Mutations at the interface of a minibinder with a phage NUMOD-like domain protein

The target was a DNA endonuclease I-HmuI-like NUMOD-like domain-containing protein from an unclassified Caudoviricetes phage. Its site spanned several helices and adjoining loops and strands, faced by a three-helix binder of 72 residues.

Target sequence: MRAVRKFTTGDNPICIAEYKSASEAARELGVKGISNIIKCCNGELEKAYGYNWEFVDQDMDYQVDDMQRVKTLQNEFYTNKKYKHIVPPFIINQYSINHTLMTQWRSVADACNALGLKSSPQVYDCLNGKVGCAHGYIWEYINQNSL

Starting binder: GLLEFMRSAVLEAFRRFESKEEPSLEDADEALAYAIQFADAVSDSGERSPEALREAAEFLERAFGYVDEVER

Here is the predicted structure of the unmutated complex.
Amino acid sequence: MRAVRKFTTGDNPICIAEYKSASEAARELGVKGISNIIKCCNGELEKAYGYNWEFVDQDMDYQVDDMQRVKTLQNEFYTNKKYKHIVPPFIINQYSINHTLMTQWRSVADACNALGLKSSPQVYDCLNGKVGCAHGYIWEYINQNSL
Amino acid sequence: GLLEFMRSAVLEAFRRFESKEEPSLEDADEALAYAIQFADAVSDSGERSPEALREAAEFLERAFGYVDEVER
Repeated sequence: MRAVRKFTTGDNPICIAEYKSASEAARELGVKGISNIIKCCNGELEKAYGYNWEFVDQDMDYQVDDMQRVKTLQNEFYTNKKYKHIVPPFIINQYSINHTLMTQWRSVADACNALGLKSSPQVYDCLNGKVGCAHGYIWEYINQNSL
Repeated sequence: GLLEFMRSAVLEAFRRFESKEEPSLEDADEALAYAIQFADAVSDSGERSPEALREAAEFLERAFGYVDEVER
């Protein structure tokens, strides 16, 4: 099976999804056939279902490259003393399950380190609204500069 | 959602920097602060979209560029 990527149309296409196969893409879109997706990948159609489509070949590195770009720049920010004075605009409120404010944190990493938590993705899932709590607490971002 | 709220905050900080004839280091630092937290939310979440990763990278590169510009 060849993986396929779904792109926005226009002059600067953005990859917005990757599927293990055209069949998976068709299932996720709720469409019955894969032929229009395959034709688009082969260059026989300009677009299918409102998107551009490409087979994942050597360009599988496209998303990996962006992830590496982000990690490189994050590392520069966090390791270079030049940036240590920069205060995060969003702080994190930690609440008990009865919604009593317990602690405010500057970062998820700081909260996890102080509380002995091994996993930050669950806290981010709570901050993003995907789950109601993480590690027995409720977590919310507060924008210090929104006042 | 949260990422949309944070994206708007990054873009507003960028507009503030770019609207000034002589932006300060504090203006550049603010843009970088917003960009880095957006990137943290995207990269450290249990779910990462390709658009969000590209956008986070572009925001960071632009904000670092602001710092370099002011420091010249």

Initially, binder helix 1 lay against target Phe90 and Tyr141, helix 2 crossed target Gln74, Phe77, Tyr78 and Pro89, and helix 3 followed the target helix bearing Asp66, Arg69 and Leu73. All structures and binding outcomes described here were predicted, and none was measured. Each step mutated the best design so far, called the reference, and was compared with it.

1. Mutating phenylalanine 5 to methionine and leucine 60 to methionine left predicted binding about the same. In helix 1, Met5 still touched target Phe90, while in helix 3, Met60 kept target Leu73 but lost Val70. Flexible hydrophobic replacements seemed tolerated, but were not retained.

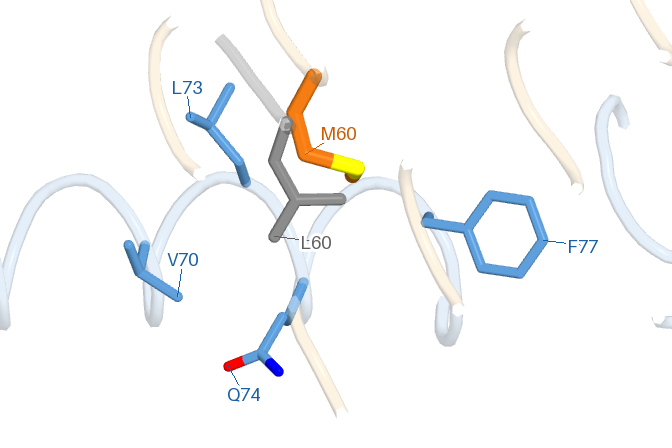
Leucine 60 to methionine near target Val70 and Leu73, with the old side chain gray, the new one orange and target residues blue. The close-ups each come from a single predicted structure, whose polar contacts are dashed; the description keeps to bonds found in a majority of the models.

2. The calculation was indifferent to methionine 6 to leucine, serine 43 to threonine and leucine 60 to isoleucine. The binder shifted, and Thr43 in helix 2 added target Val70 while preserving the hydrogen bond to Gln74. Leu6 lost target Tyr141 and Ile60 lost target Val70, perhaps offsetting that gain.

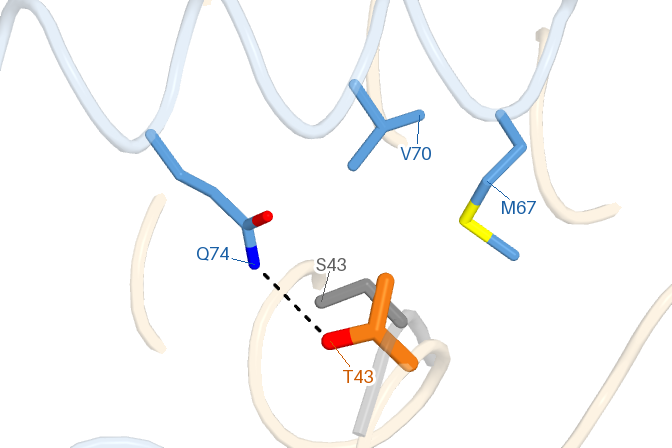
Serine 43 to threonine near target Val70 and Gln74, with the old binder overlaid on the new pose.

3. Serine 43 to aspartate made no appreciable difference to expected affinity. The hydrogen bond to target Gln74 disappeared as binder Ala39 came against that residue, suggesting that the bond was dispensable.

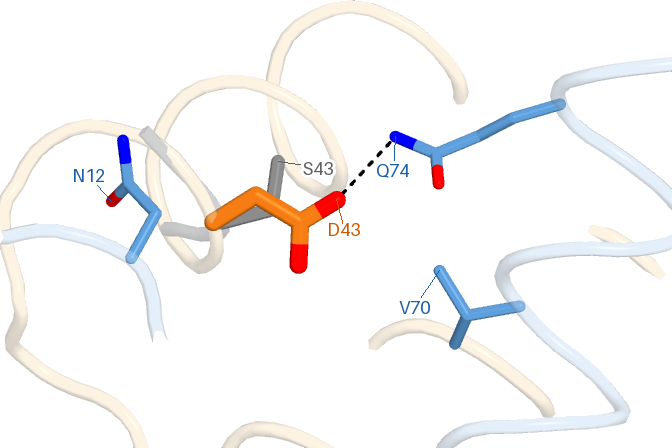
Serine 43 to aspartate beside target Val70 and Gln74.

4. With phenylalanine 64 to aspartate and glutamate 71 to serine, the design was predicted to bind more weakly. Phe64, in helix 3, had rested among target Leu73, Glu76, Phe77 and Tyr83; aspartate reached only the last two, hydrogen bonding to Tyr83. Ser71 lost the salt bridge to target Lys82, so either mutation could have contributed.

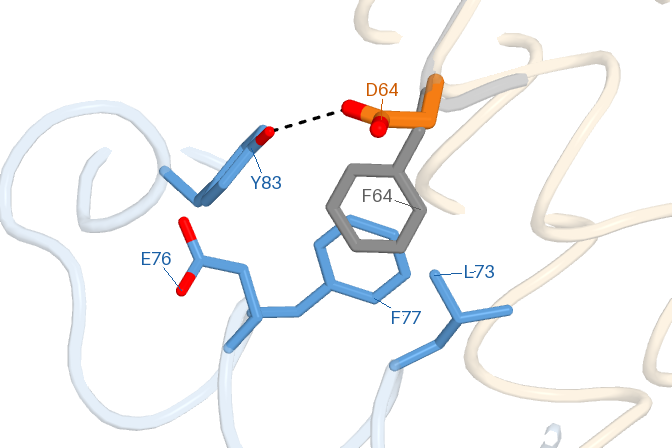
Phenylalanine 64 to aspartate among target Leu73, Glu76, Phe77 and Tyr83.

5. Alanine 57 to valine was neither favored nor disfavored. The larger helix 3 side chain touched target Asp66 as well as Arg69, but binder Leu60 lost target Val70, possibly an even exchange.

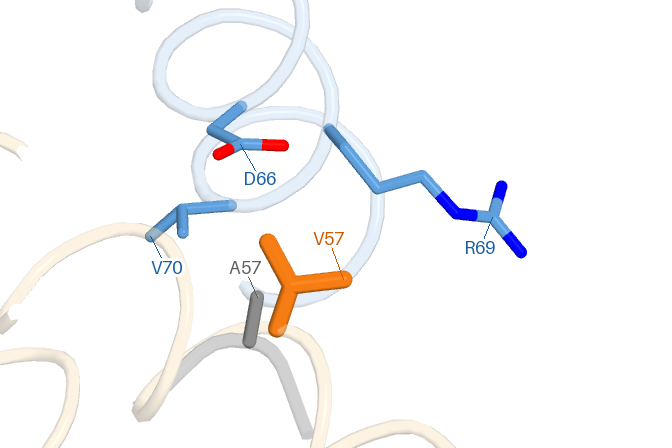
Alanine 57 to valine near target Asp66 and Arg69.

6. Aspartate 44 to glycine with glycine 46 to tyrosine was expected to give a stronger binder, which became the reference. Position 44, ending helix 2, largely withdrew from target Tyr124. In the following loop, Tyr46 lay against target Pro121, Gln122 and Asp125, a surface glycine had only grazed. The ring plausibly supplied useful packing, although neither mutation was tested alone.

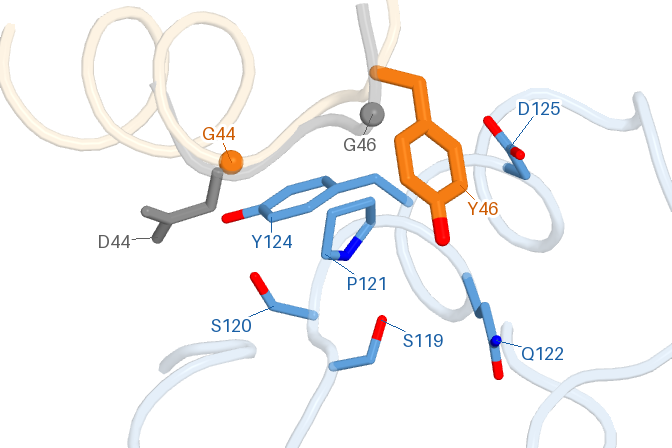
Glycine 46 to tyrosine and aspartate 44 to glycine near target Pro121, Tyr124 and Asp125, with the binders overlaid.

7. Predicted affinity held steady after leucine 2 to glutamine, aspartate 40 to glycine and arginine 54 to methionine. Gln2 kept target Tyr141 but lost Asn128, and Met54 stayed against target Asp66. Gly40, in helix 2, gave up hydrogen bonds to target Gln74, Tyr78 and Tyr124, which were apparently either dispensable or compensated elsewhere.

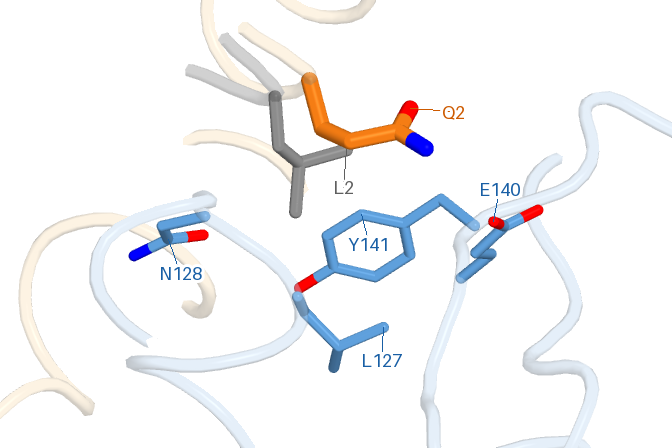
Leucine 2 to glutamine near target Asn128 and Tyr141.

8. Aspartate 40 to tyrosine was strongly disfavored by the calculation. The ring touched target Gln74 and Tyr124 but replaced none of the aspartate's hydrogen bonds, and binder Ile36 lost target Tyr78. Since glycine had been tolerated in step 7, excess bulk was a likelier cause than the missing bonds alone.

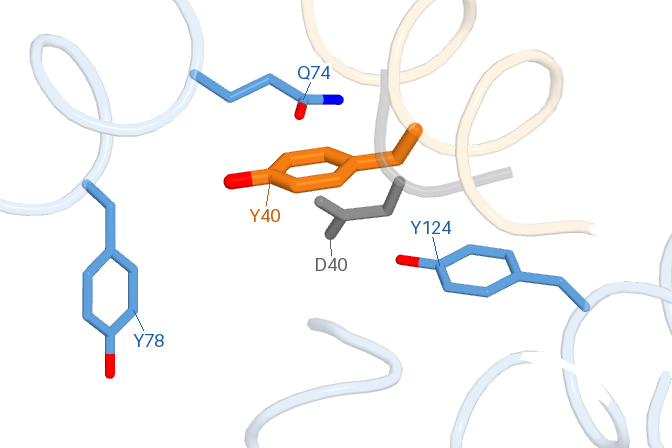
Aspartate 40 to tyrosine among target Gln74, Tyr78 and Tyr124.

9. Together, phenylalanine 5 to tyrosine, glycine 44 to tyrosine and glutamate 47 to lysine weakened predicted binding. Tyr5 added a hydrogen bond to target Asn143, and Tyr44 met target Tyr124. Reversing the charge at loop position 47, however, removed a salt bridge to target Lys130 and may have outweighed both gains.

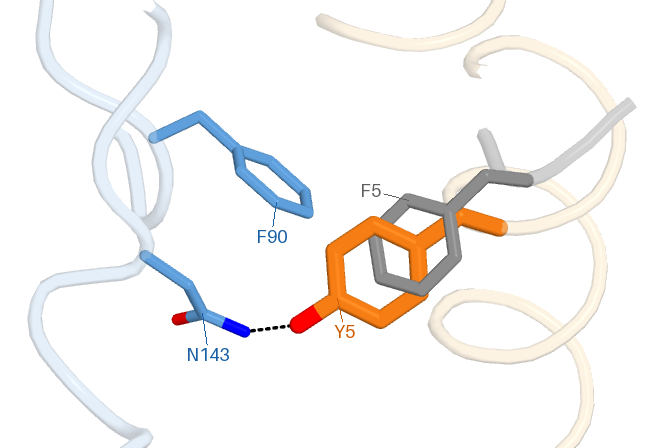
Phenylalanine 5 to tyrosine beside target Phe90 and Asn143.

10. The variant combining serine 43 to histidine, proline 50 to arginine and glutamate 58 to tyrosine was expected to be a weaker binder. His43 lost target Met67 and the bond to Gln74. In helix 3, Arg50 bonded to the backbone of target Asp59 and Tyr58 reached target Ile38. These new contacts brought no net benefit, and the cause remained unresolved.

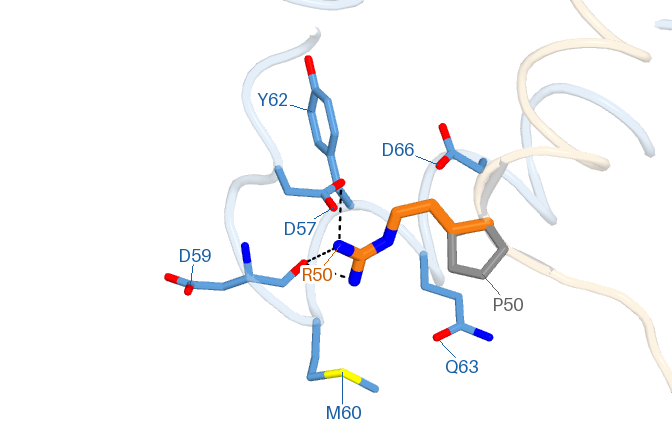
Proline 50 to arginine near target Asp59 and Asp66, with the binders overlaid.

11. The mutation of glutamine 37 to arginine was disfavored by the calculation. In helix 2, glutamine had fitted against target Pro88, Pro89 and Phe90, bonding to the Phe90 backbone. Arginine kept that bond and added others to the target backbone at Pro89 and Arg106. The contacts did not explain the decline, although partly burying a charge may have been costly.

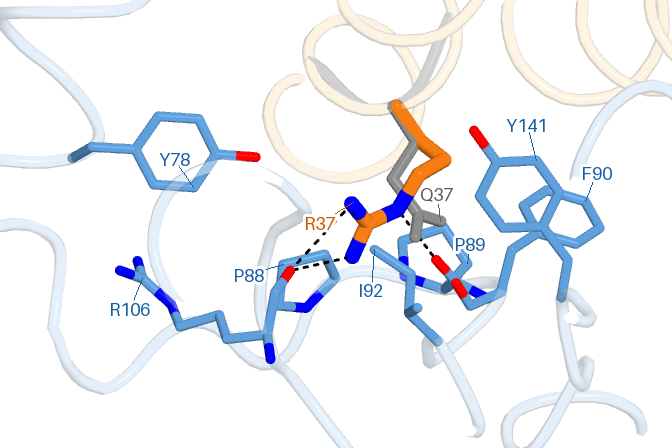
Glutamine 37 to arginine near target Pro89, Phe90 and Arg106, with the binders overlaid.

12. Serine 43 to threonine, arginine 48 to alanine and phenylalanine 64 to methionine gave a design predicted to bind more weakly. Thr43 exchanged target Met67 for Val70, and Ala48 in the loop also lost target Met67. Met64 retained the ring's partners, though perhaps with a poorer fit; these effects could not be separated.

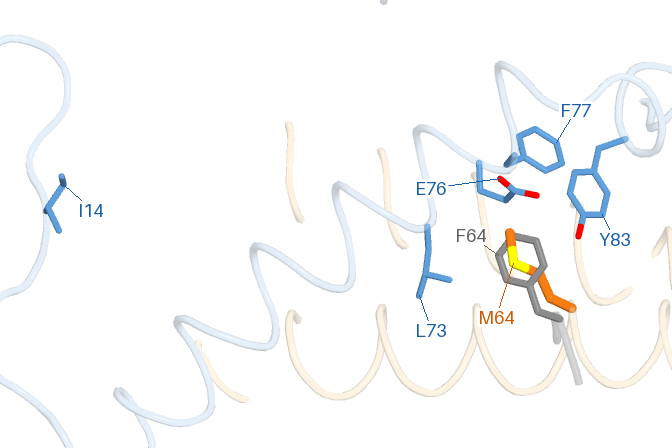
Phenylalanine 64 to methionine among target Leu73, Phe77 and Tyr83.

13. After glutamate 30 to methionine, alanine 33 to methionine and glutamine 37 to lysine, all in helix 2, a much weaker binder was expected. Position 30 remained off the interface, while Met33 pressed against target Ile86, Val87 and Pro89. Lys37 bonded to the backbone of target Arg106 instead of Phe90. Positive charge was again suspect, as was crowding by Met33.

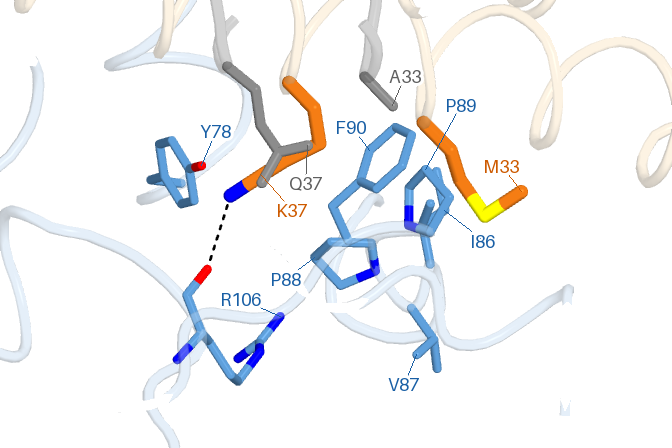
Glutamine 37 to lysine and alanine 33 to methionine near target Ile86, Pro89, Phe90 and Arg106.

14. On its own, methionine 6 to leucine lowered predicted affinity. Both helix 1 side chains touched target Phe90, so the contacts offered no clear reason. The same mutation had been part of the neutral step 2, suggesting that its effect depended on the surrounding sequence.

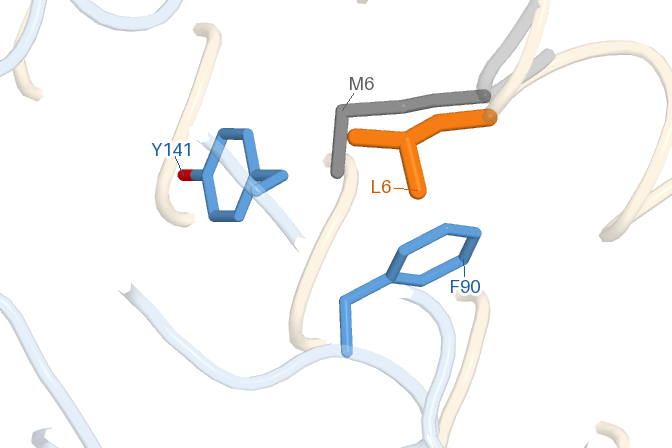
Methionine 6 to leucine beside target Phe90 and Tyr141.

15. With alanine 57 to glycine, the design was expected to bind about as well as the reference. Removing the methyl group loosened contact with target Arg69, but binder Arg54 and Glu61 engaged that residue and may have compensated.

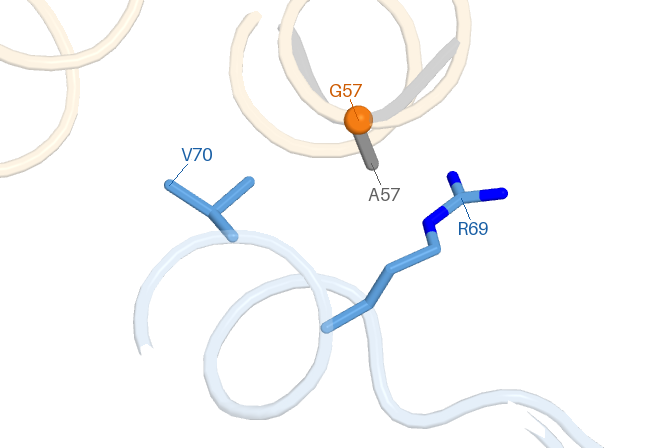
Alanine 57 to glycine near target Arg69 and Val70, with the binders overlaid.

16. Phenylalanine 64 to aspartate, now alone, was disfavored by the calculation. The binder shifted, and position 64 again lost target Leu73 and Glu76. A hydrogen bond to target Tyr83 apparently could not repay the cost of placing a carboxylate on this largely hydrophobic patch.

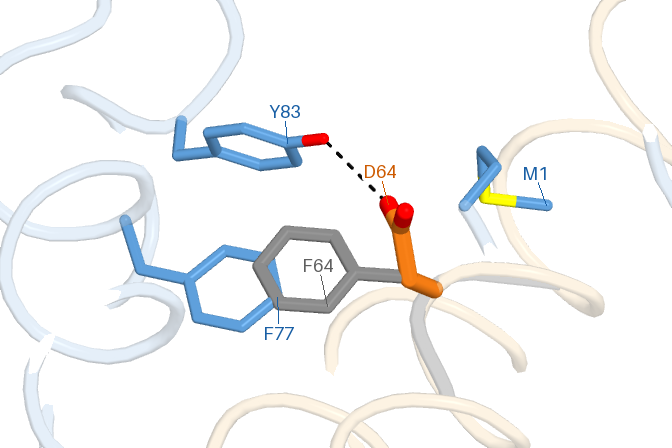
Phenylalanine 64 to aspartate near target Phe77 and Tyr83, with the binders overlaid.

17. The leucine 53 to phenylalanine variant was predicted to bind more tightly and became the reference. Early in helix 3, leucine had touched only target Met67, whereas phenylalanine also reached Asp66 and Val70. The broader ring probably covered this face of the target helix more fully.

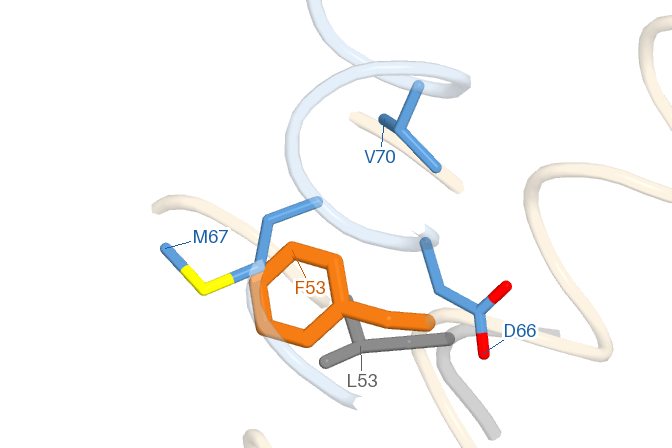
Leucine 53 to phenylalanine beside target Asp66, Met67 and Val70.

18. Combining leucine 32 to tyrosine, serine 45 to leucine and phenylalanine 53 to leucine greatly weakened predicted binding. Leu53 lost target Val70, reversing the preceding step, and Leu45 in the loop lost target Tyr124. Tyr32 in helix 2 bonded to the backbone of target Leu73 but may have crowded Phe77 and Tyr83, where leucine had fitted.

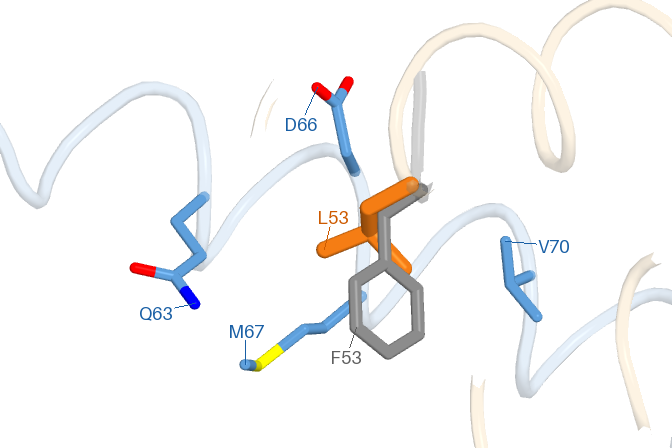
Phenylalanine 53 to leucine beside target Asp66, Met67 and Val70.

19. Leucine 2 to valine, alanine 9 to phenylalanine and arginine 54 to tyrosine were jointly favored by the calculation and retained. Val2 kept target Asn128 and Tyr141 but lost Tyr124, while Phe9 reached target Asn143 as well as Phe90. Tyr54 lay against target Asp66 without the former salt bridge. Added aromatic packing may have helped, but no mutation was isolated.

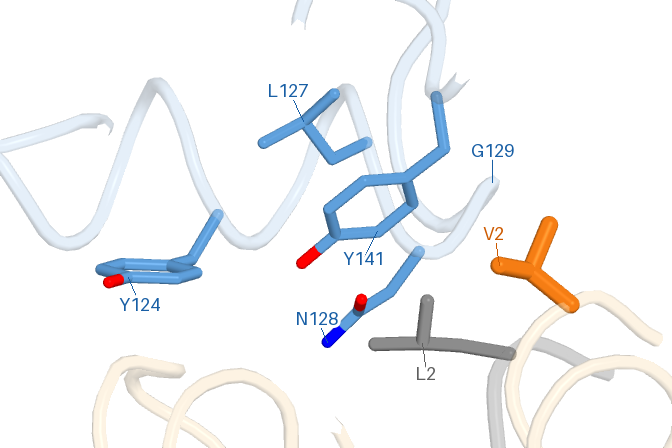
Leucine 2 to valine near target Tyr124, Asn128 and Tyr141.

The design from step 19 was the best overall and was predicted to bind far more tightly than the starting binder, with a confidently modelled interface. It carried Val2, Phe9, Gly44, Tyr46, Phe53 and Tyr54.

Final binder: GVLEFMRSFVLEAFRRFESKEEPSLEDADEALAYAIQFADAVSGSYERSPEAFYEAAEFLERAFGYVDEVER

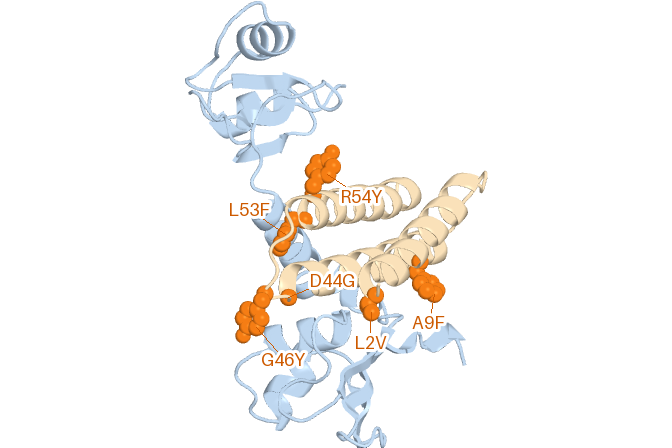
The final complex, with the target pale blue, the binder pale orange and side chains differing from the start as orange spheres.

Overall, the predictions favored aromatic side chains on the target's hydrophobic patches. The clearest cases were binder Phe53 against target Met67 and Val70, and binder Phe64 against target Leu73, Phe77 and Tyr83. Binder Tyr46 near target Pro121 and binder Phe9 near target Phe90 were favored only in combination with other mutations. The calculations also preferred methionine to leucine at binder position 6, neutral glutamine at 37 against the target backbone, and a small residue at 40. They disfavored aspartate at 64, positive charge at 37 and a bulky ring at 40. Less directly, they argued against enlarging binder Leu32 or Ala33, and against reversing the charge of binder Glu47 opposite target Lys130.